Q: What is the target, and where does the binder sit?

A: It is a nucleotidyltransferase domain-containing protein from Rhodococcus. The site is mostly helical, mixing hydrophobic patches with charged residues, many of them arginines. The binder is an 84-residue, three-helix minibinder. All structures and binding effects here are model predictions, and experiments might show otherwise.

Q: The target sequence is: MPEYIPEREALQKGVSRVAADAAQMRRIRADAKAKRARARVRDPERNRRLRELLIARSEDIAEVTVRYGATDISLFGSLARGDADQDSDIDLLVNLPGSYFDQALAMVELANELTELLGVRVDVSTRYLLAYRSDGGALRRRIECDEIPLTCLDF

The starting binder, our first baseline, is: DDEDDDDDDDRFVKYFAVSMLRFLKDIEQSKEVSEELKKEMYEAMAKMLALFMSNGGDDDDEEADRLMDIFENALLKYVEELAQ

Structure prediction before any mutation:
């Protein structure tokens, strides 16, 4: 009487959970899209303060990033371009070791640890994940055009 | 108080990424689902995670919606195969 198959039940629970999470992700993305449509107000003072924070905490940042095996660490996004607003995050681009799965888990943990360290939200992207996107490398090229290696922020 | 809502959304995005990666591992190891459907699911989810984790903004919205539809359709196929 093979009415109960633990592997099948676990997969079905997983499908239900992921479907519910995907529905919530659609709502979060819709809200974020509405937020992006609002006019941004540039905040050059915040841009300067956040870059100065990165410089001031550079040894602490290095200690954390070394533990993750992170290399080729750059600032990108609005902070790198000099056009941050009062809500802007610190966006970092890194190389991380390991497979796609290893990097995705590590980037979440690294972002959380750096956010705790700096007291400002930090988002981390990896060069591998940018290359994996289905946009033919378009985002990667835009980011690479504007990125600033952290070792170059001395001013 | 919108700042508190934004923090909760950020936590959910990270939770969703981890949840999807764990589900990808479960799918990869399953013997009850065809290898073709596994590949379809894996590629759609991996591409979708790459978009969510790399913050491309408005340029990503159409591709994200397309990938979400592919993923949800593949989930329906999964349910049908598991029911057989």
């Amino acid at each position: 009487m093979p009415e109960y198959i633990p592997e099948r039940e676990a997969l079905q629970k997983g499908v239900s959970r992921v479907a519910a999470d995907a529905a919530q992700m659609r709502r979060i993305r819709a809200d974020a899209k509405a937020k992006r449509a609002r006019a941004r107000v540039r905040d050059p003072e915040r841009n300067r303060r956040l870059r100065e924070l990165l410089i001031a905490r550079s040894e602490d940042i290095a200690e954390v990033t070394v533990r993750y095996g992170a290399t080729d660490i750059s600032l990108f996004g609005s902070l790198a371009r000099g056009d941050a607003d009062q809500d802007s995050d610190i966006d970092l681009l890194v190389n991380l070791p390991g497979s796609y799965f290893d990097q995705a888990l590590a980037m979440v943990e690294l972002a959380n640890e750096l956010t705790e360290l700096l007291g400002v939200r930090v988002d981390v992207s990896t060069r591998y994940l940018l290359a994996y996107r289905s946009d033919g490398g378009a985002l990667r090229r835009r980011i690479e055009c504007d990125e600033i290696p952290l070792t170059c922020l001395d001013f | 108080d919108d700042e508190d809502d934004d923090d909760d959304d950020d936590r959910f995005v990270k939770y969703f990424a981890v949840s999807m990666l764990r589900f990808l591992k479960d799918i990869e190891q399953s013997k009850e689902v065809s290898e073709e459907l596994k590949k379809e699911m894996y590629e759609a989810m991996a591409k979708m995670l790459a978009l969510f984790m790399s913050n491309g903004g408005d340029d990503d919205d159409e591709e994200a919606d397309r990938l979400m539809d592919i993923f949800e359709n593949a989930l329906l196929k999964y349910v049908e195969e598991l029911a057989q």

What do the binder mutations F23A+L51R do?

A: Binder F23 rests on target G14, V15 and V18, while L51 grazes target R133. Predicted binding is reduced, so the baseline stays. The variant cannot be placed reliably. Losing the ring's hydrophobic cover may hurt, as may putting arginine near arginine.

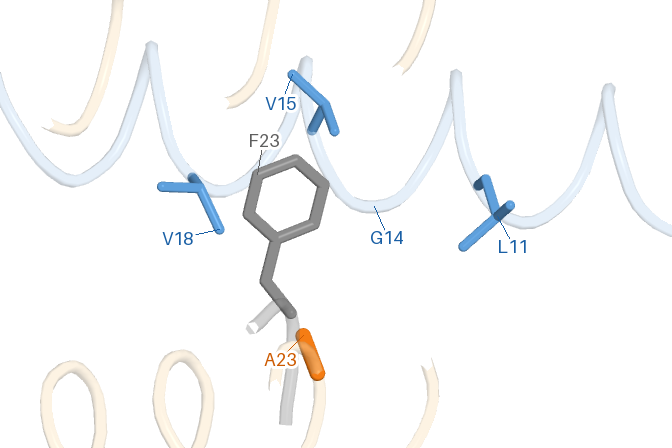
F23A beside target G14, V15 and V18, with the old side chain gray, the new one orange and target residues blue. The close-ups each come from a single predicted structure, whose polar contacts are dashed; only those that persist from model to model count as bonds in the text.

Q: What about D61F+D65K?

A: Binder D61 forms salt bridges with target R29 and R36, and D65 with target R26. Predicted affinity falls, and the pair is dropped. No dependable pose emerges, but removing acids and adding a positive charge probably suits this arginine-rich stretch poorly.

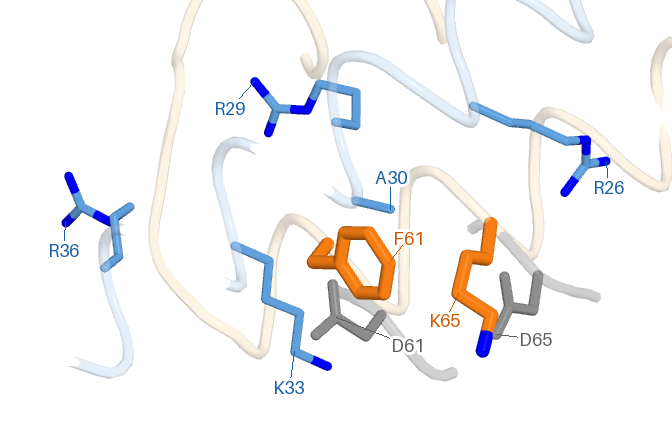
D61F+D65K near target R26, R29 and R36.

Q: How does N55E+A83N fare?

A: Binder N55 only brushes target L139, and A83 has no lasting contact. Predicted binding is improved, making this the baseline. N83 hydrogen-bonds to target Q12, whereas E55 lies near the like-charged target D91. The hydrogen bond may outweigh that repulsion, though neither mutation is tested alone.

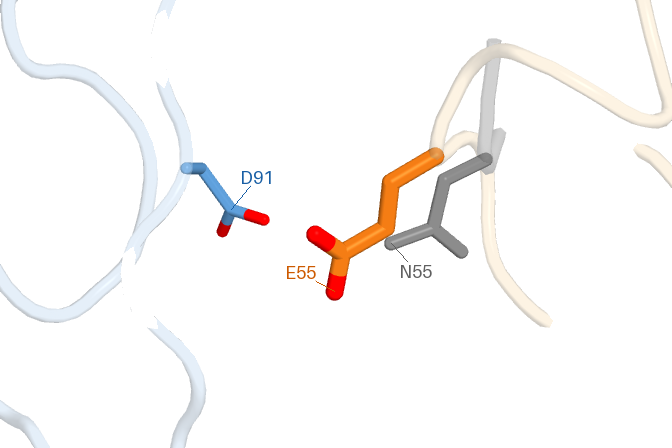
N55E beside target D91.

Q: And A17V+L21K?

A: Binder A17 makes no steady contact, and L21 lies against target F101, A104 and L105. Predicted affinity rises, and both mutations carry forward. V17 now covers target A104 and L105, while K21 stays on target F101 and forms a salt bridge with target D102. Valine plausibly takes over the hydrophobic packing as lysine adds a matching charge.

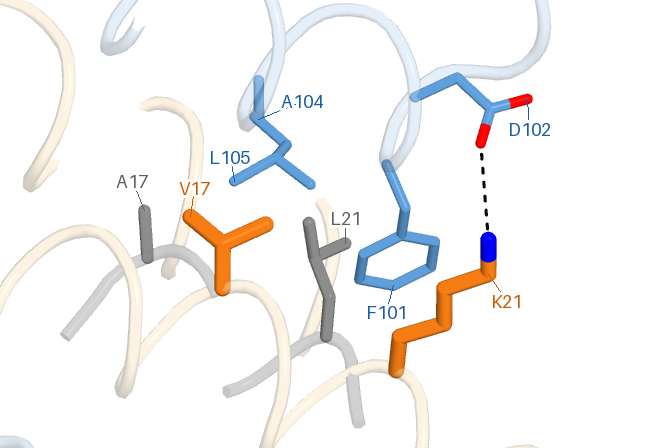
A17V+L21K with target F101, D102, A104 and L105.

Q: What happens with F16L+A46G?

A: Binder F16 contacts target D21 and M25. A46 sits against target Y100 and Y132, with a backbone hydrogen bond to the former. The pair is computed to be unfavorable and is set aside. L16 keeps the same partners, while G46 keeps the hydrogen bond but loses the packing. Smaller side chains probably bury less surface, and glycine may loosen the helix.

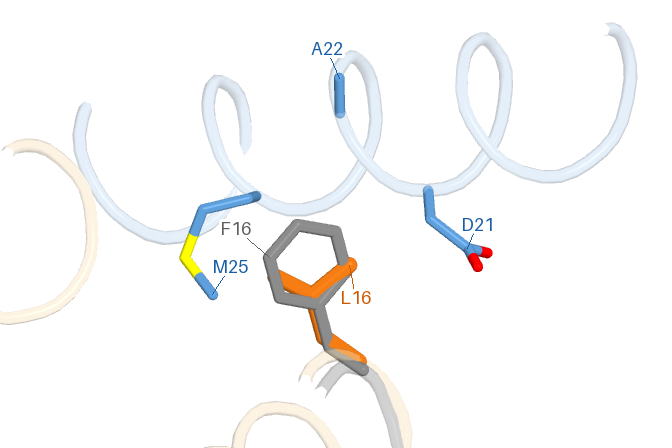
F16L near target D21, A22 and M25.

Q: What does I27E+A46D do?

A: Binder I27 has no regular partner, and A46 adjoins target Y100 and Y132. Predicted affinity falls sharply, so the baseline holds. There is no trustworthy pose to inspect. Burying aspartate against aromatic rings could be costly, but I27E may contribute too.

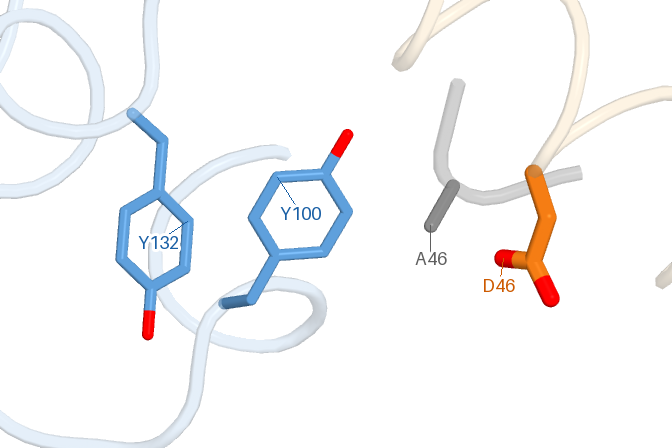
A46D beside target Y100 and Y132.

Q: How about E32Q+F52Y+F71M?

A: Binder E32 touches the like-charged target E7. F52 lies on target A22, M25, R26 and R29, and F71 on target V15 and V18. Predicted binding is essentially unchanged, and the baseline is retained. Q32 still meets target E7, Y52 loses target R26, and M71 only skims its partners. Relief of repulsion may offset the thinner packing.

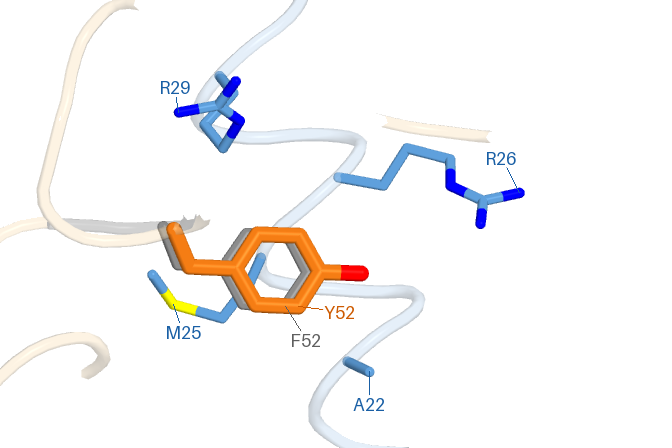
F52Y among target A22, M25, R26 and R29.

Q: What comes of V17M+E32L?

A: Binder V17 nestles against target A104 and L105, and E32 against target E7. The variant is computed to be strongly unfavorable and is discarded. Its placement is uncertain. Methionine may be too long for valine's space, although leucine in a polar loop could also be responsible.

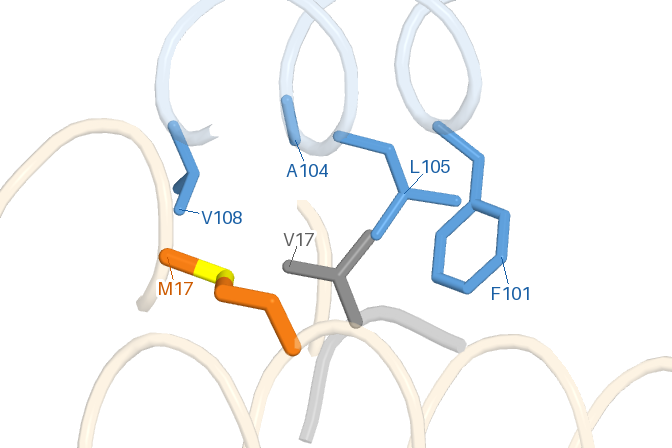
V17M near target F101, A104, L105 and V108.

Q: And F16W+E55Q?

A: Binder F16 touches target D21 and M25, and in this baseline E55 forms a salt bridge with target R36. Predicted binding is reduced, so neither is kept. W16 retains only target M25, and Q55 trades the bridge for contact with target D123. Backbone hydrogen bonds from the binder's second helix to target Y100 and R29 also disappear, suggesting that added bulk or lost charge shifts the fit.

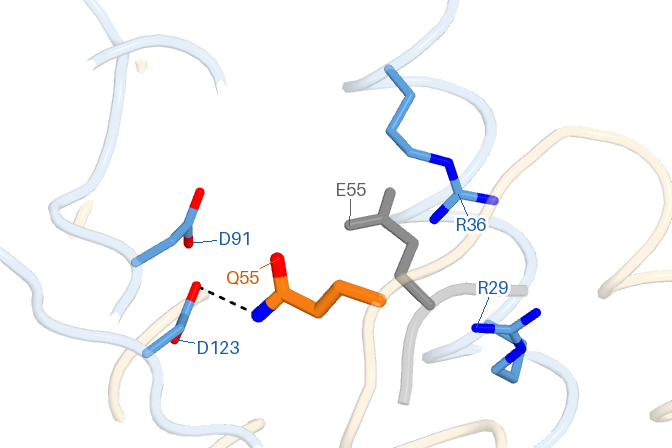
E55Q with target R29, R36, D91 and D123.

Q: What is the effect of D26Q+A46L+Y78E?

A: Binder D26 lacks a steady contact, A46 meets target Y100 and Y132, and Y78 leans on target R8 and L11. This combination is computed to be favorable and becomes the baseline. Q26 reaches target L11, L46 spans target Y100, F101 and Y132, and E78 has no lasting partner. Leucine plausibly fills this aromatic patch better, consistent with the glycine and aspartate variants, though none isolates position 46.

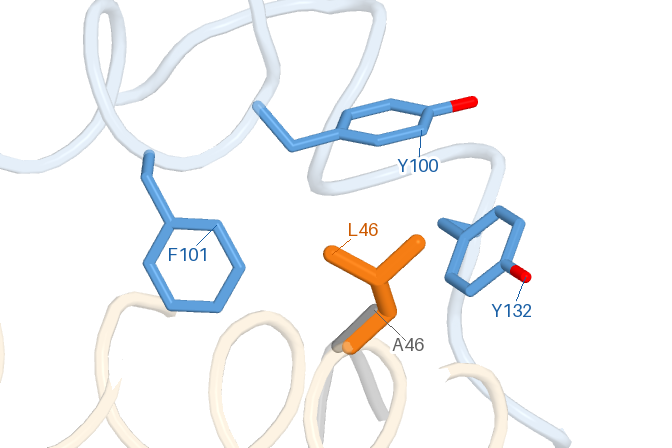
A46L beside target Y100, F101 and Y132.

Q: How does V13F+E43Y compare?

A: Binder V13 contacts target M25, while E43 just grazes target Y132. Predicted affinity falls, leaving the baseline in place. F13 adds target V108 and Y43 settles on target Y132, but binder L49 and A50 lose target L129. The larger rings may gain contact at the expense of neighboring packing.

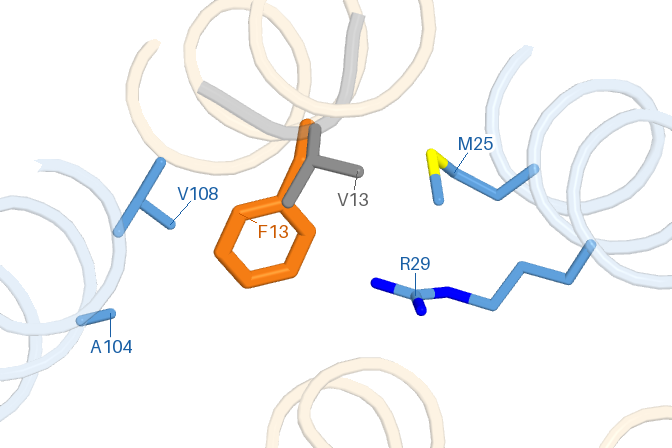
V13F near target M25 and V108.

Q: What about L49V+M53L?

A: Binder L49 touches target Y100, F101, A104 and L129, and M53 touches target A104 and M107. Predicted binding stays about level, so the baseline does not change. V49 keeps only the aromatic partners, while L53 picks up target L129, perhaps compensating.

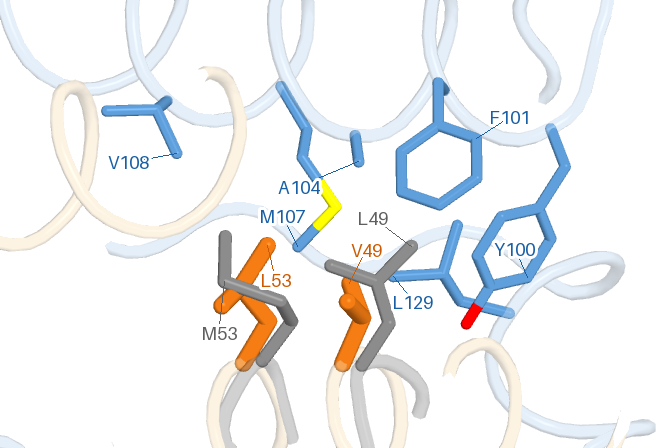
L49V+M53L among target Y100, F101, A104, M107 and L129.

Q: And D9N+K47Y+M68F?

A: Binder D9 rests on target I28, K47 on target Y132, and M68 on target V18 and A19. Predicted binding is greatly reduced, and the variant is dropped. Each new residue keeps the same partners. Some packing elsewhere on target L11, R26 and L129 is lost, but the contacts do not explain so large an effect.

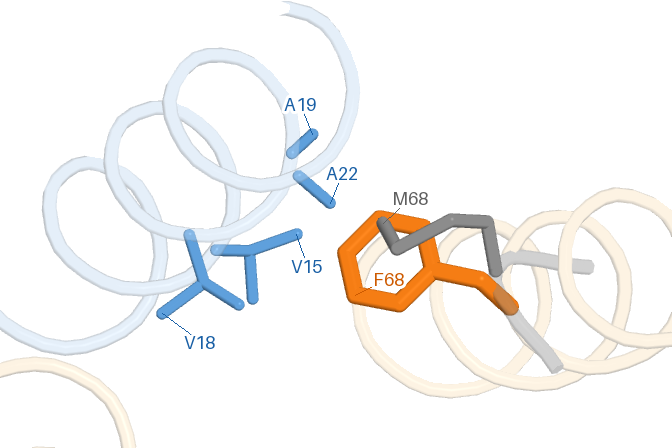
M68F beside target V15, V18, A19 and A22.

Q: What happens with L24Y+L49V?

A: Binder L24 lies on target F101, and L49 on target Y100, F101, A104 and L129. Predicted affinity rises, giving a new baseline. Y24 stays on target F101, and V49 keeps only target Y100. Binder S19 gains a hydrogen bond to target D21, and binder M20 reaches target V18. Those gains also accompany L49V+M53L, so aromatic pairing by Y24 may make the difference, though it is never tested alone.

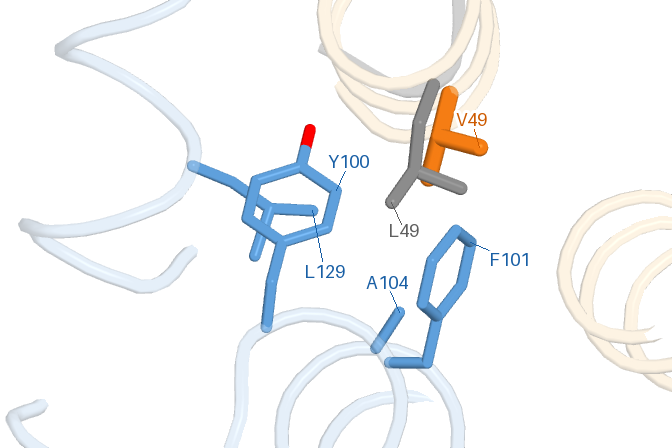
L49V near target Y100, F101, A104 and L129.

Q: How does K47E+S54E fare?

A: Binder K47 brushes target Y132 and S134. S54 hydrogen-bonds to target R133 and, through its backbone, to target R29. The pair is computed to be unfavorable and is not adopted. E47 touches target S134, while E54 hydrogen-bonds to target S125, T126 and R133 and presses against target L129 and L130. Binder D58 loses its salt bridge to target K33. Partly burying glutamate may cost more than the new bonds return.

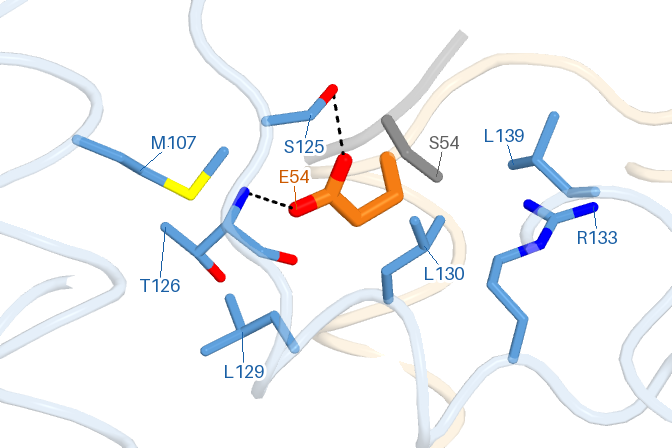
S54E with target S125, T126, L129, L130 and R133.

Q: What does V13L+S19D+D58K do?

A: Binder V13 contacts target M25, S19 hydrogen-bonds to target D21, and D58 forms a salt bridge with target K33. Predicted binding is reduced, and the baseline stands. L13 keeps its partner, D19 lies against target R17 and the like-charged target D21, and K58 has no steady contact. Repulsion and the lost bridge are likely causes.

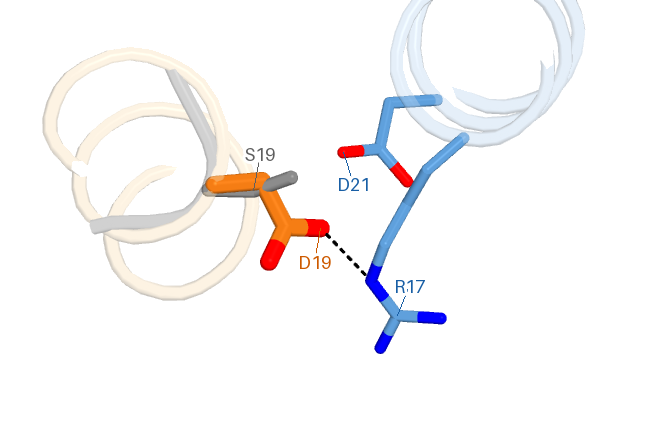
S19D beside target R17 and D21.

Q: Which design is best overall?

A: It carries A17V+L21K+L24Y+D26Q+A46L+L49V+N55E+Y78E+A83N. Its predicted binding is greatly improved over the start, and its interface is modelled with confidence.

Its sequence is: DDEDDDDDDDRFVKYFVVSMKRFYKQIEQSKEVSEELKKEMYEAMLKMVALFMSEGGDDDDEEADRLMDIFENALLKEVEELNQ

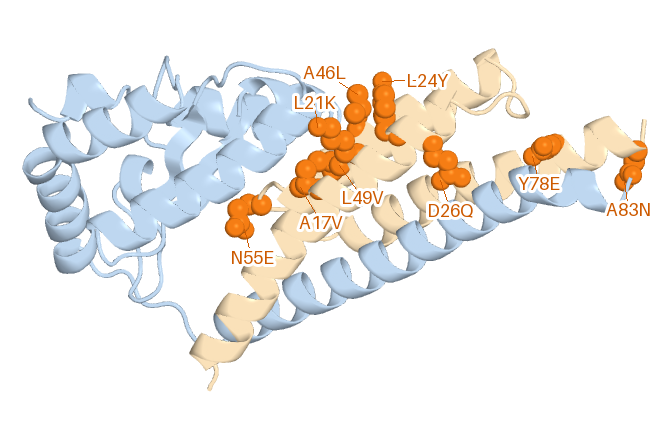
The whole final complex, with the target pale blue, the binder pale orange and side chains that differ from the start as orange spheres.

Q: So what does this target want from a binder?

A: The predictions favor hydrophobic cover along the target's helices. Binder F12, F16 and F52 gather around target M25, and binder F23, M68 and F71 around target V18. The aromatic patch of target Y100, F101 and Y132 appears to suit binder L46 and Y24, with a compact V17 on target A104 and L105.

They also favor complementary polar groups: binder K21 facing target D102, a neutral S19 beside target D21, and acids at binder positions 58, 60, 61 and 65 facing target R26, R29, K33 and R133.

Because the mutations come in groups, lessons about single positions remain inferences. With that caution, the predictions argue against replacing those acids with basic or hydrophobic residues, trimming F23, putting glycine or aspartate at binder position 46, or enlarging binder V13, F16, V17, S54 or M68. Extra contacts alone do not ensure higher predicted affinity.